# Substitutions in a minibinder against LpqN

The site on LpqN, a Corynebacterium lipoprotein, poses a mixed chemical problem: a binder must cover nonpolar side chains on a β-sheet while satisfying the polar backbone of an exposed strand. The 65-residue starting design lays its first helix across the sheet and pairs its first strand with that backbone. All structures and binding outcomes here are computed predictions, not measurements.

Target sequence: MNVIAYDKSISEAPLANATAQLEQCSAMTVEVAGITQNVTTEQRPFEADASDGYAMVQTTESGDGAPLQVYTTVAEKNGVIVTIGVSTADEASIQAVNDTLDMILERV

Starting binder: SIFYFFHLLPSLIKKLGKKKIYFFINVSKPGAKELTFFLRTEKDLYKIEYDVEKEKATIHKIPLN

This is the structural model for those sequences.
């Protein structure tokens, strides 16, 4: 398994170290079902009303086509962790994810 | 770790045949040992179950009809 090191501190304080881990692991190789993929991660602005959180775009590179980009948000509020994302990192899709996150965070 | 799952996720999506994921979502508690994600494509709904300690995921297509 070609993955950046597991950090137990993330599981005990799930978002406290995420930003540092994303900076430390901005490029990595993962293996899924025997297929090796390169994954790069770029942090994006996180402005939701939450106790903690982050946003990122992850890009996979493998042989045959345009890279896949996945936009992911993760937020913690009131003892709940919410993850929402989309596999298209265009501006409209990112805005839709951020709006959905805001609506969920208003109700947690 | 959940951090490892986020690095797996793009590759799992790609394995589905480069289908556009209109959204994926999870709601959990801090320290959860199992996570369930739902992913929506144009035609299908998928469920991913991730074991945080074992760092293993399974993916299932959920019938819509």
């Amino acid at each position: 398994m070609n993955v950046i090191a597991y950090d137990k501190s993330i599981s005990e304080a799930p978002l406290a170290n995420a930003t540092a881990q994303l900076e430390q692991c901005s490029a990595m190789t993962v293996e899924v079902a025997g297929i090796t993929q390169n994954v790069t991660t770029e942090q994006r602005p996180f402005e939701a009303d939450a106790s903690d959180g982050y946003a990122m775009v992850q890009t996979t590179e493998s042989g045959d086509g345009a890279p896949l980009q996945v936009y992911t948000t993760v937020a913690e509020k009131n003892g709940v962790i919410v993850t929402i994302g989309v596999s298209t990192a265009d501006e409209a899709s990112i805005q839709a994810v951020n709006d959905t996150l805001d609506m969920i965070l208003e109700r947690v | 770790s959940i951090f490892y799952f986020f690095h797996l996720l793009p590759s799992l999506i790609k394995k589905l045949g480069k289908k556009k994921i209109y959204f994926f979502i999870n709601v959990s508690k801090p320290g959860a040992k199992e996570l369930t994600f739902f992913l929506r494509t144009e035609k299908d709904l998928y469920k991913i179950e991730y074991d945080v300690e074992k760092e293993k995921a399974t993916i299932h297509k959920i019938p819509l009809n």

Each variant is compared with its parent, the best design up to that point. Substitutions are always in the binder.

## 1. F24P and P30D

F24, in the binder's first strand, rests against target V70, T72 and I84–V86 and pairs with the G85 backbone. Loop residue P30 touches target P14 and I81. Introduced into the parent, F24P and P30D produce a large loss in predicted binding. The variant cannot be reliably placed on the target. Proline lacks both the aromatic ring and the backbone NH, a plausible cause, although P30D may contribute.

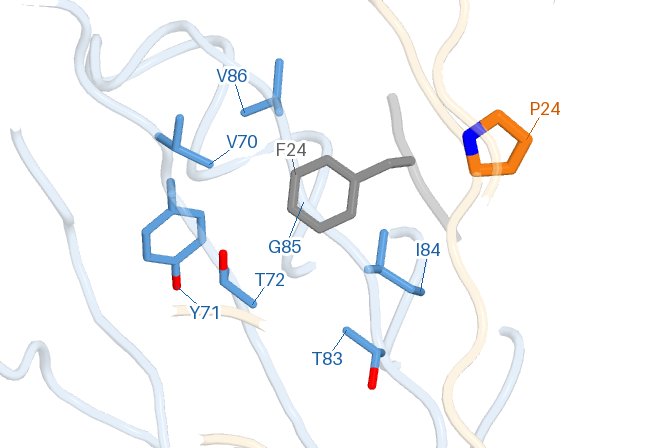
F24P, laid onto the parent's pose near target V70, T72 and G85, with the old side chain gray, the new one orange and target residues blue. Dashes in these pictures mark polar contacts in a single prediction; the description keeps to bonds found in a majority of the models.

## 2. S11F

S11, in the first helix, sits against target V32 and Q37. If S11F is applied, predicted binding goes down, and the binding mode becomes uncertain. The space probably cannot accept a phenyl ring, despite the nonpolar valine beside it.

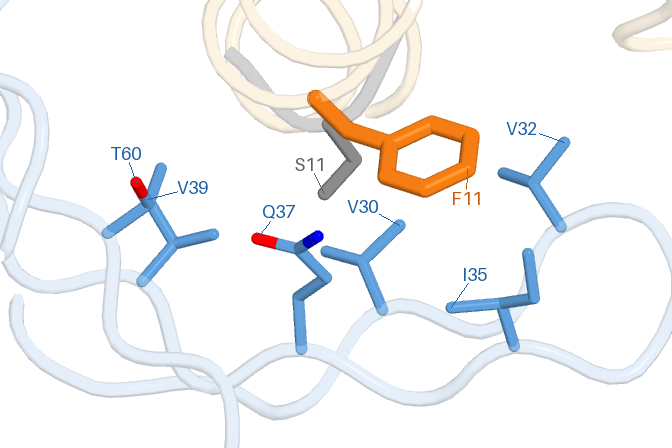
S11F near target V32 and Q37.

## 3. F3N

F3, near the start of the helix, contacts target Q21, L22 and C25. The F3N variant is predicted to lose affinity. No dependable pose emerges, and a small polar amide presumably covers this patch less well than a ring.

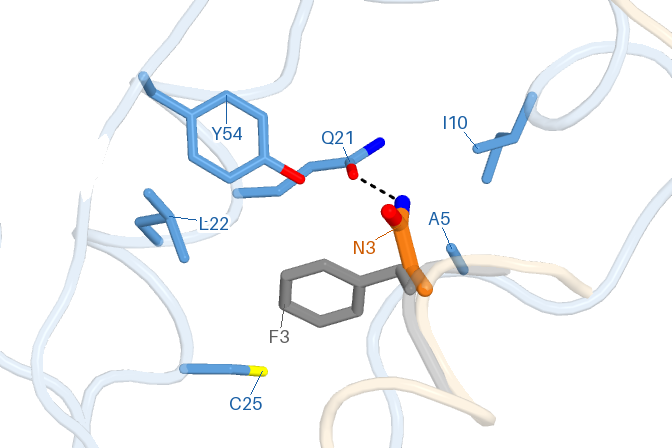
F3N near target Q21, L22 and C25.

## 4. F3L and N26H

F3L replaces the same ring, while N26H changes a strand residue that pairs with the backbone of target T83. Together they produce a loss in predicted binding and leave the placement unresolved. Leucine may be too small to replace phenylalanine, or histidine may crowd the strand.

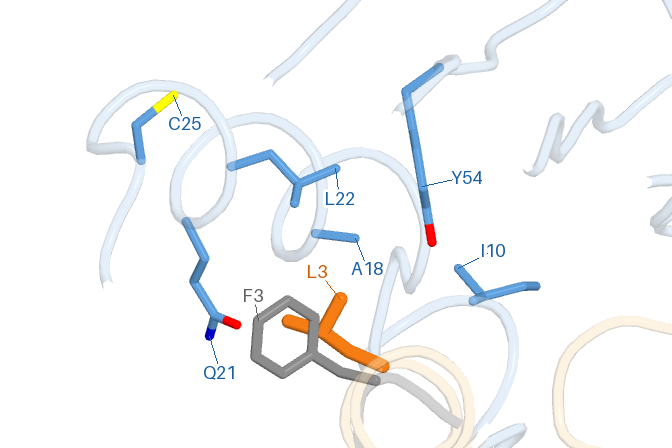
F3L near target Q21, L22 and C25.

## 5. S28L

Strand residue S28 makes a backbone hydrogen bond with target I81. With S28L applied, computed binding falls sharply, and no clear pose remains. Leucine can make the same backbone bond, so its bulk or the missing hydroxyl is the likelier cause.

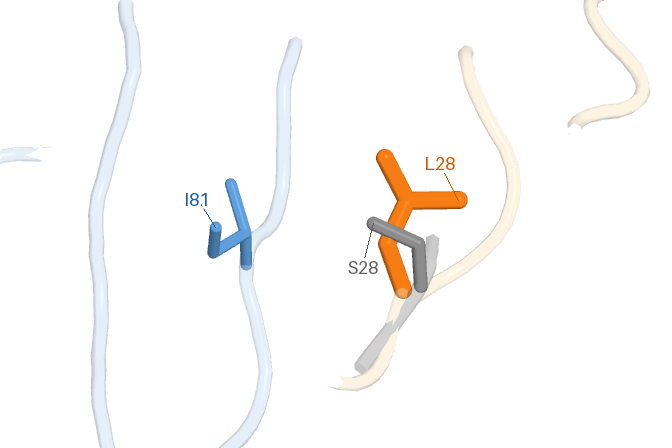
S28L beside target I81.

## 6. Y4F, F24N and K29L

Helix residue Y4 grazes target E31, F24 covers the sheet around target G85, and strand residue K29 lightly touches target G79 and I81. The Y4F/F24N/K29L variant is expected to lose much of its affinity. Its position on the target is uncertain. F24N is the leading suspect, since it puts a polar group at an extensive nonpolar contact, but it is not tested alone.

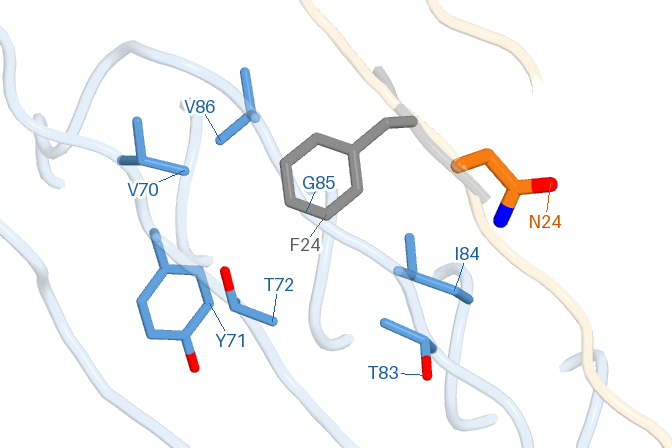
F24N, laid onto the parent's pose near target V70, T72 and G85.

## 7. L12A, Y22L and V27I

Helix residue L12 and loop residue Y22 make only marginal contact with target V32 and V86, respectively, while strand residue V27 leans on target V82. In the parent, L12A, Y22L and V27I produce a loss in predicted binding, with no trustworthy pose. These modest contacts do not explain the result.

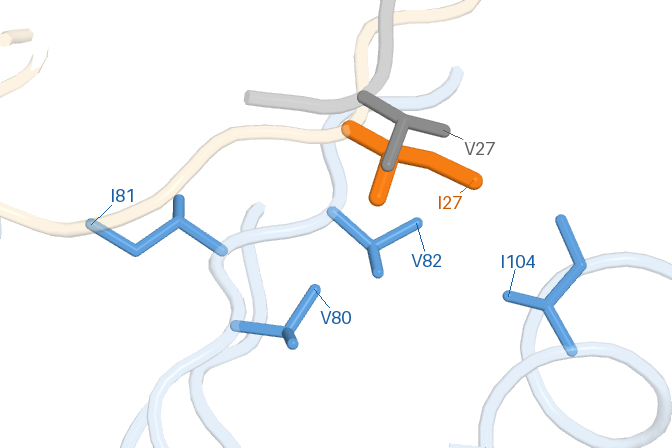
V27I near target V80, V82 and I104.

## 8. F6Y, F24V and K29M

Helix residue F6 lies on target M56, T72, V74 and T83, and its backbone bonds to Q58. F24 covers the adjoining sheet, and K29 is peripheral. If F6Y, F24V and K29M are applied, predicted binding goes down and the pose is ill defined. Burying a hydroxyl at position 6 or shrinking position 24 could each be responsible.

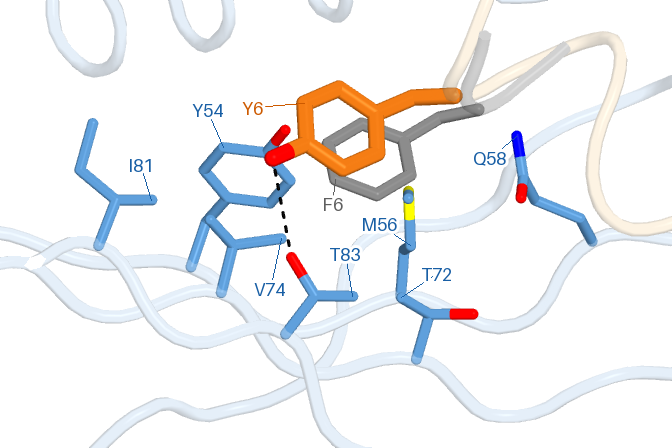
F6Y among target M56, T72, V74 and T83.

## 9. N26S and P30K

N26 pairs with target T83, and P30 rests on target P14 and I81. The N26S/P30K variant is predicted to gain affinity and becomes the parent. S26 retains the strand pairing. K30 forms a salt bridge with target E76, touches E12 and bonds to G79 through its backbone. Lysine supplies both a complementary charge and the NH that proline lacks, which probably helps, though a contribution from S26 cannot be excluded.

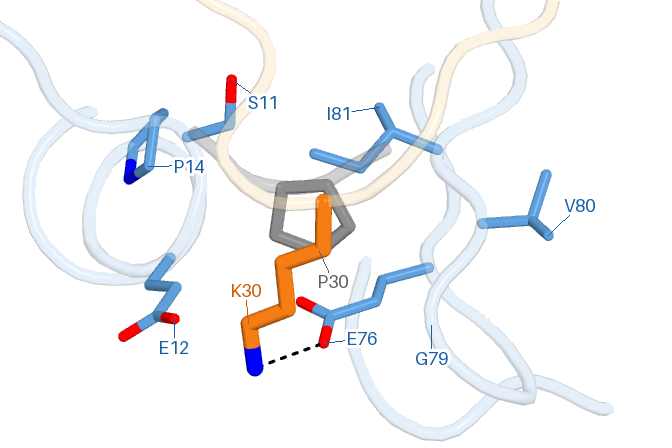
P30K near target E12, E76 and G79.

## 10. S26F

S26 meets target T83 through the backbone. Introduced into the new parent, S26F produces a large loss in predicted binding. The complex is no longer reliably modelled. Together with the earlier histidine and serine variants, this suggests little room for a ring here.

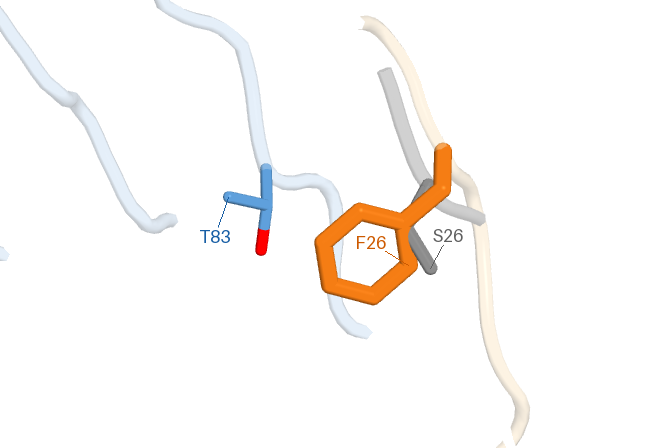
S26F beside target T83.

## 11. K30E

K30 holds the salt bridge to target E76 and the backbone bond to G79. If K30E is applied, computed binding goes down. E30 keeps the backbone bond and touches target I81, and binder K15 reaches target V32, but a negative charge now sits near E76. With the backbone bond intact, charge reversal is the likely cause.

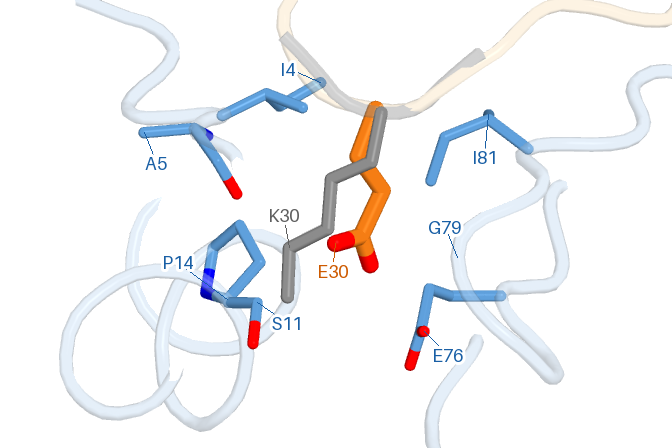
K30E near target E76, G79 and I81.

## 12. Y4W, L8M and F37L

In this parent, helix residues Y4 and L8 touch target N2 and V30, respectively, and F37, in the second strand, touches target T83. The Y4W/L8M/F37L variant is expected to keep roughly the parent's affinity and is not carried forward. M8 retains its contact, whereas W4 and L37 make no persistent ones. The pose shifts: binder I2 reaches target I81, while F6 loses target M56 and Q58. The contacts at positions 4 and 37 appear dispensable, or their loss is offset.

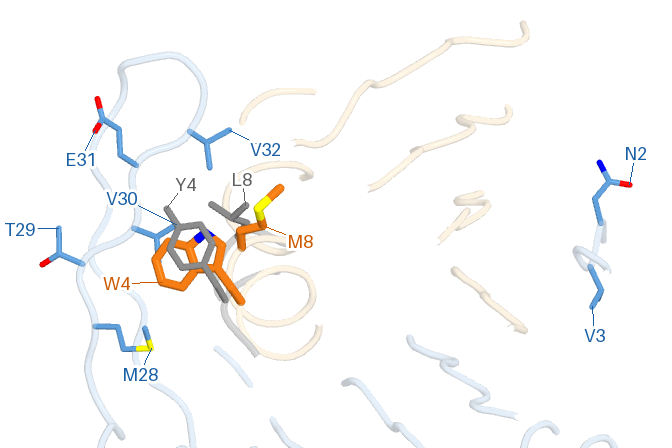
Y4W and L8M near target N2, V30 and E31.

## 13. F24D and F37Q

F24 covers the sheet around target G85, and F37 touches target T83. In the parent, F24D and F37Q produce a large loss in predicted binding, leaving no credible pose. Burying a carboxylate at position 24 is probably costly, although glutamine might also disturb the binder's fold.

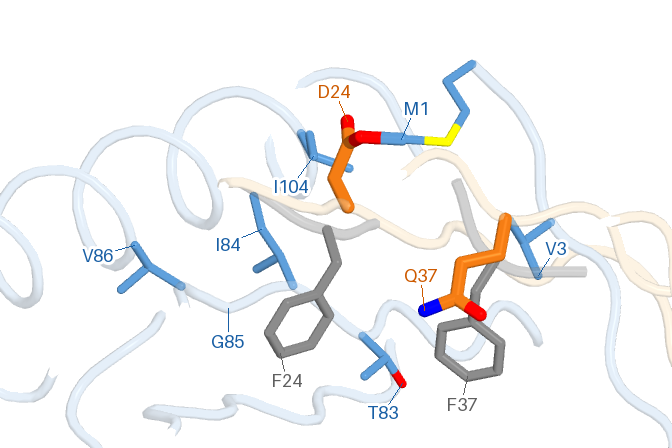
F24D and F37Q near target T83, I84, G85 and V86.

## 14. I21T

I21, in the loop before the first strand, rests on target S87 and bonds to it through the backbone. If I21T is applied, predicted binding rises greatly, and this variant becomes the parent. T21 touches target T88 instead. Binder Y22 takes over the backbone bonding to S87, and F23 gains contact with target V86, while K30 loses target E12. The smaller, more polar residue probably lets the loop settle into better strand pairing.

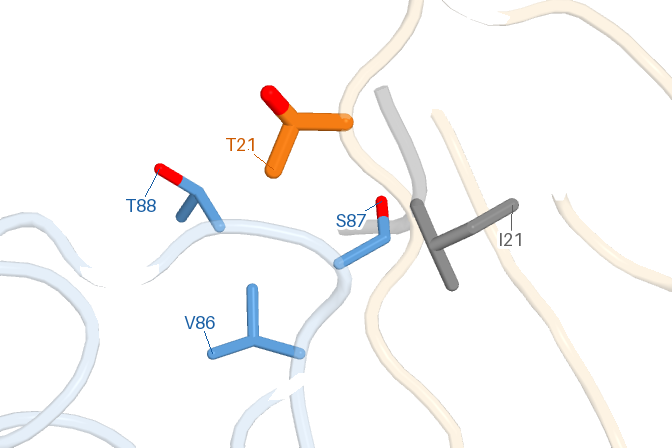
I21T near target V86, S87 and T88.

## 15. L8F and F24Y

L8 brushes target V30–V32, while F24 lies on target V70, T72, G85 and V86. The L8F/F24Y variant is predicted to lose affinity by a wide margin. F8 contacts target V32. Y24 keeps the ring's contacts and adds hydrogen bonds to target T72 and the Y71 backbone, while binder T21 loses target T88. The contacts do not account for so large a loss; the new bonds may not repay hydroxyl burial, or F8 may crowd the helix.

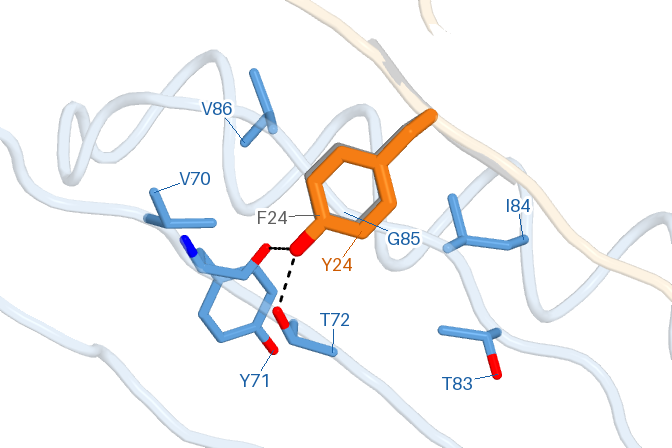
F24Y near target V70, Y71, T72 and G85.

## 16. H7D, P10L and K18P

In the helix, H7 touches target M28 and P10 touches target Q58 and V70, while loop residue K18 grazes target D64. Introduced into the parent, H7D, P10L and K18P produce a gain in predicted binding and are carried forward. The pose shifts. D7 contacts target Y6 and V30 and bonds to Q37 through its backbone, L10 lies on target V39 and V70, and P18 just reaches target L68. Binder K14 gains a hydrogen bond to target T60, while the F6 bond to target Q58 and the T21 contact with target T88 disappear. Leucine may regularize the helix and suit the valines, but no substitution is isolated.

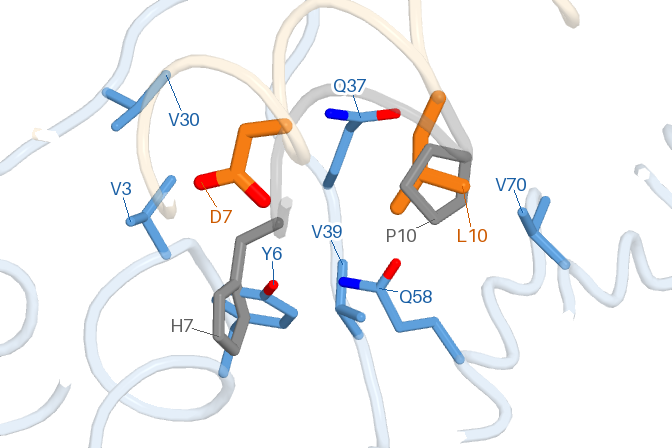
H7D and P10L near target Y6, V30, Q37, V39 and V70.

## 17. K14E and I25P

Helix residue K14 bonds to target T60, and strand residue I25 contacts target I84 and I104. If K14E and I25P are applied, computed binding drops steeply and the placement becomes unreliable. Proline probably distorts the paired strand, and glutamate may fail to replace the lysine's bond.

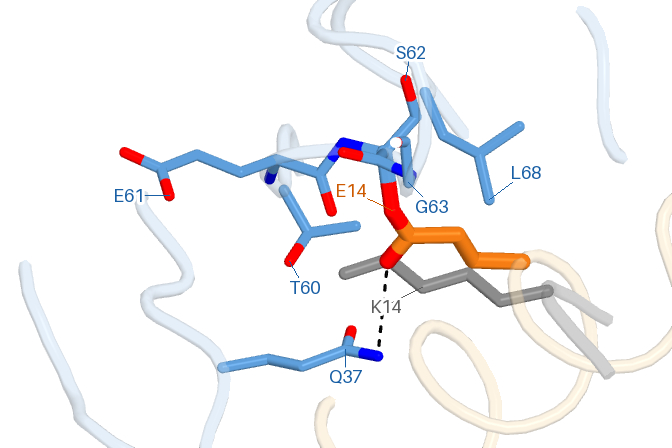
K14E near target T60, S62 and L68.

## What the predictions favor

The best design is variant 16, carrying H7D, P10L, K18P, I21T, N26S and P30K. Its interface is confidently modelled, and its predicted binding is far better than that of the starting design.

Final binder: SIFYFFDLLLSLIKKLGPKKTYFFISVSKKGAKELTFFLRTEKDLYKIEYDVEKEKATIHKIPLN

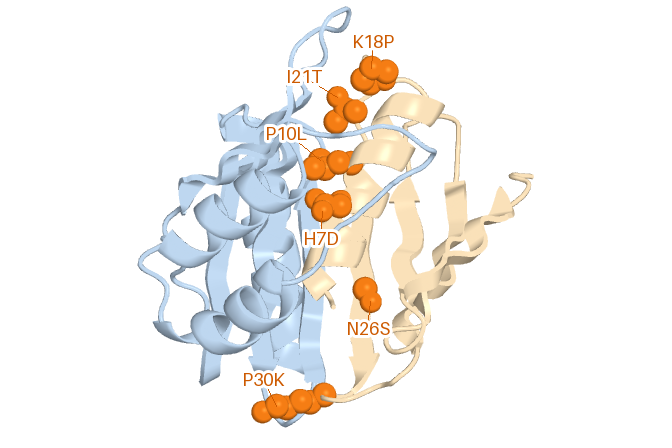
The final complex, with the target pale blue, the binder pale orange and the side chains that differ from the start as orange spheres.

The predictions favor extended backbone pairing, with binder Y22, F24, S26, S28 and K30 meeting target S87, G85, T83, I81 and G79, respectively. Nonpolar side chains support it: binder F6 and F24 cover the sheet around target T72, L10 lies on target V39 and V70, and F23, I25 and V27 meet target V86, I84 and V82. Every variant that replaces F24 fares worse, though each also carries other changes.

At the margins, the predictions favor threonine over isoleucine at binder position 21, lysine at 30 facing target E76, and small side chains at 11, 26 and 28. They argue against bulk at those three positions, negative charge near target E76 and, less directly, proline within the paired strand or polar groups at binder position 24.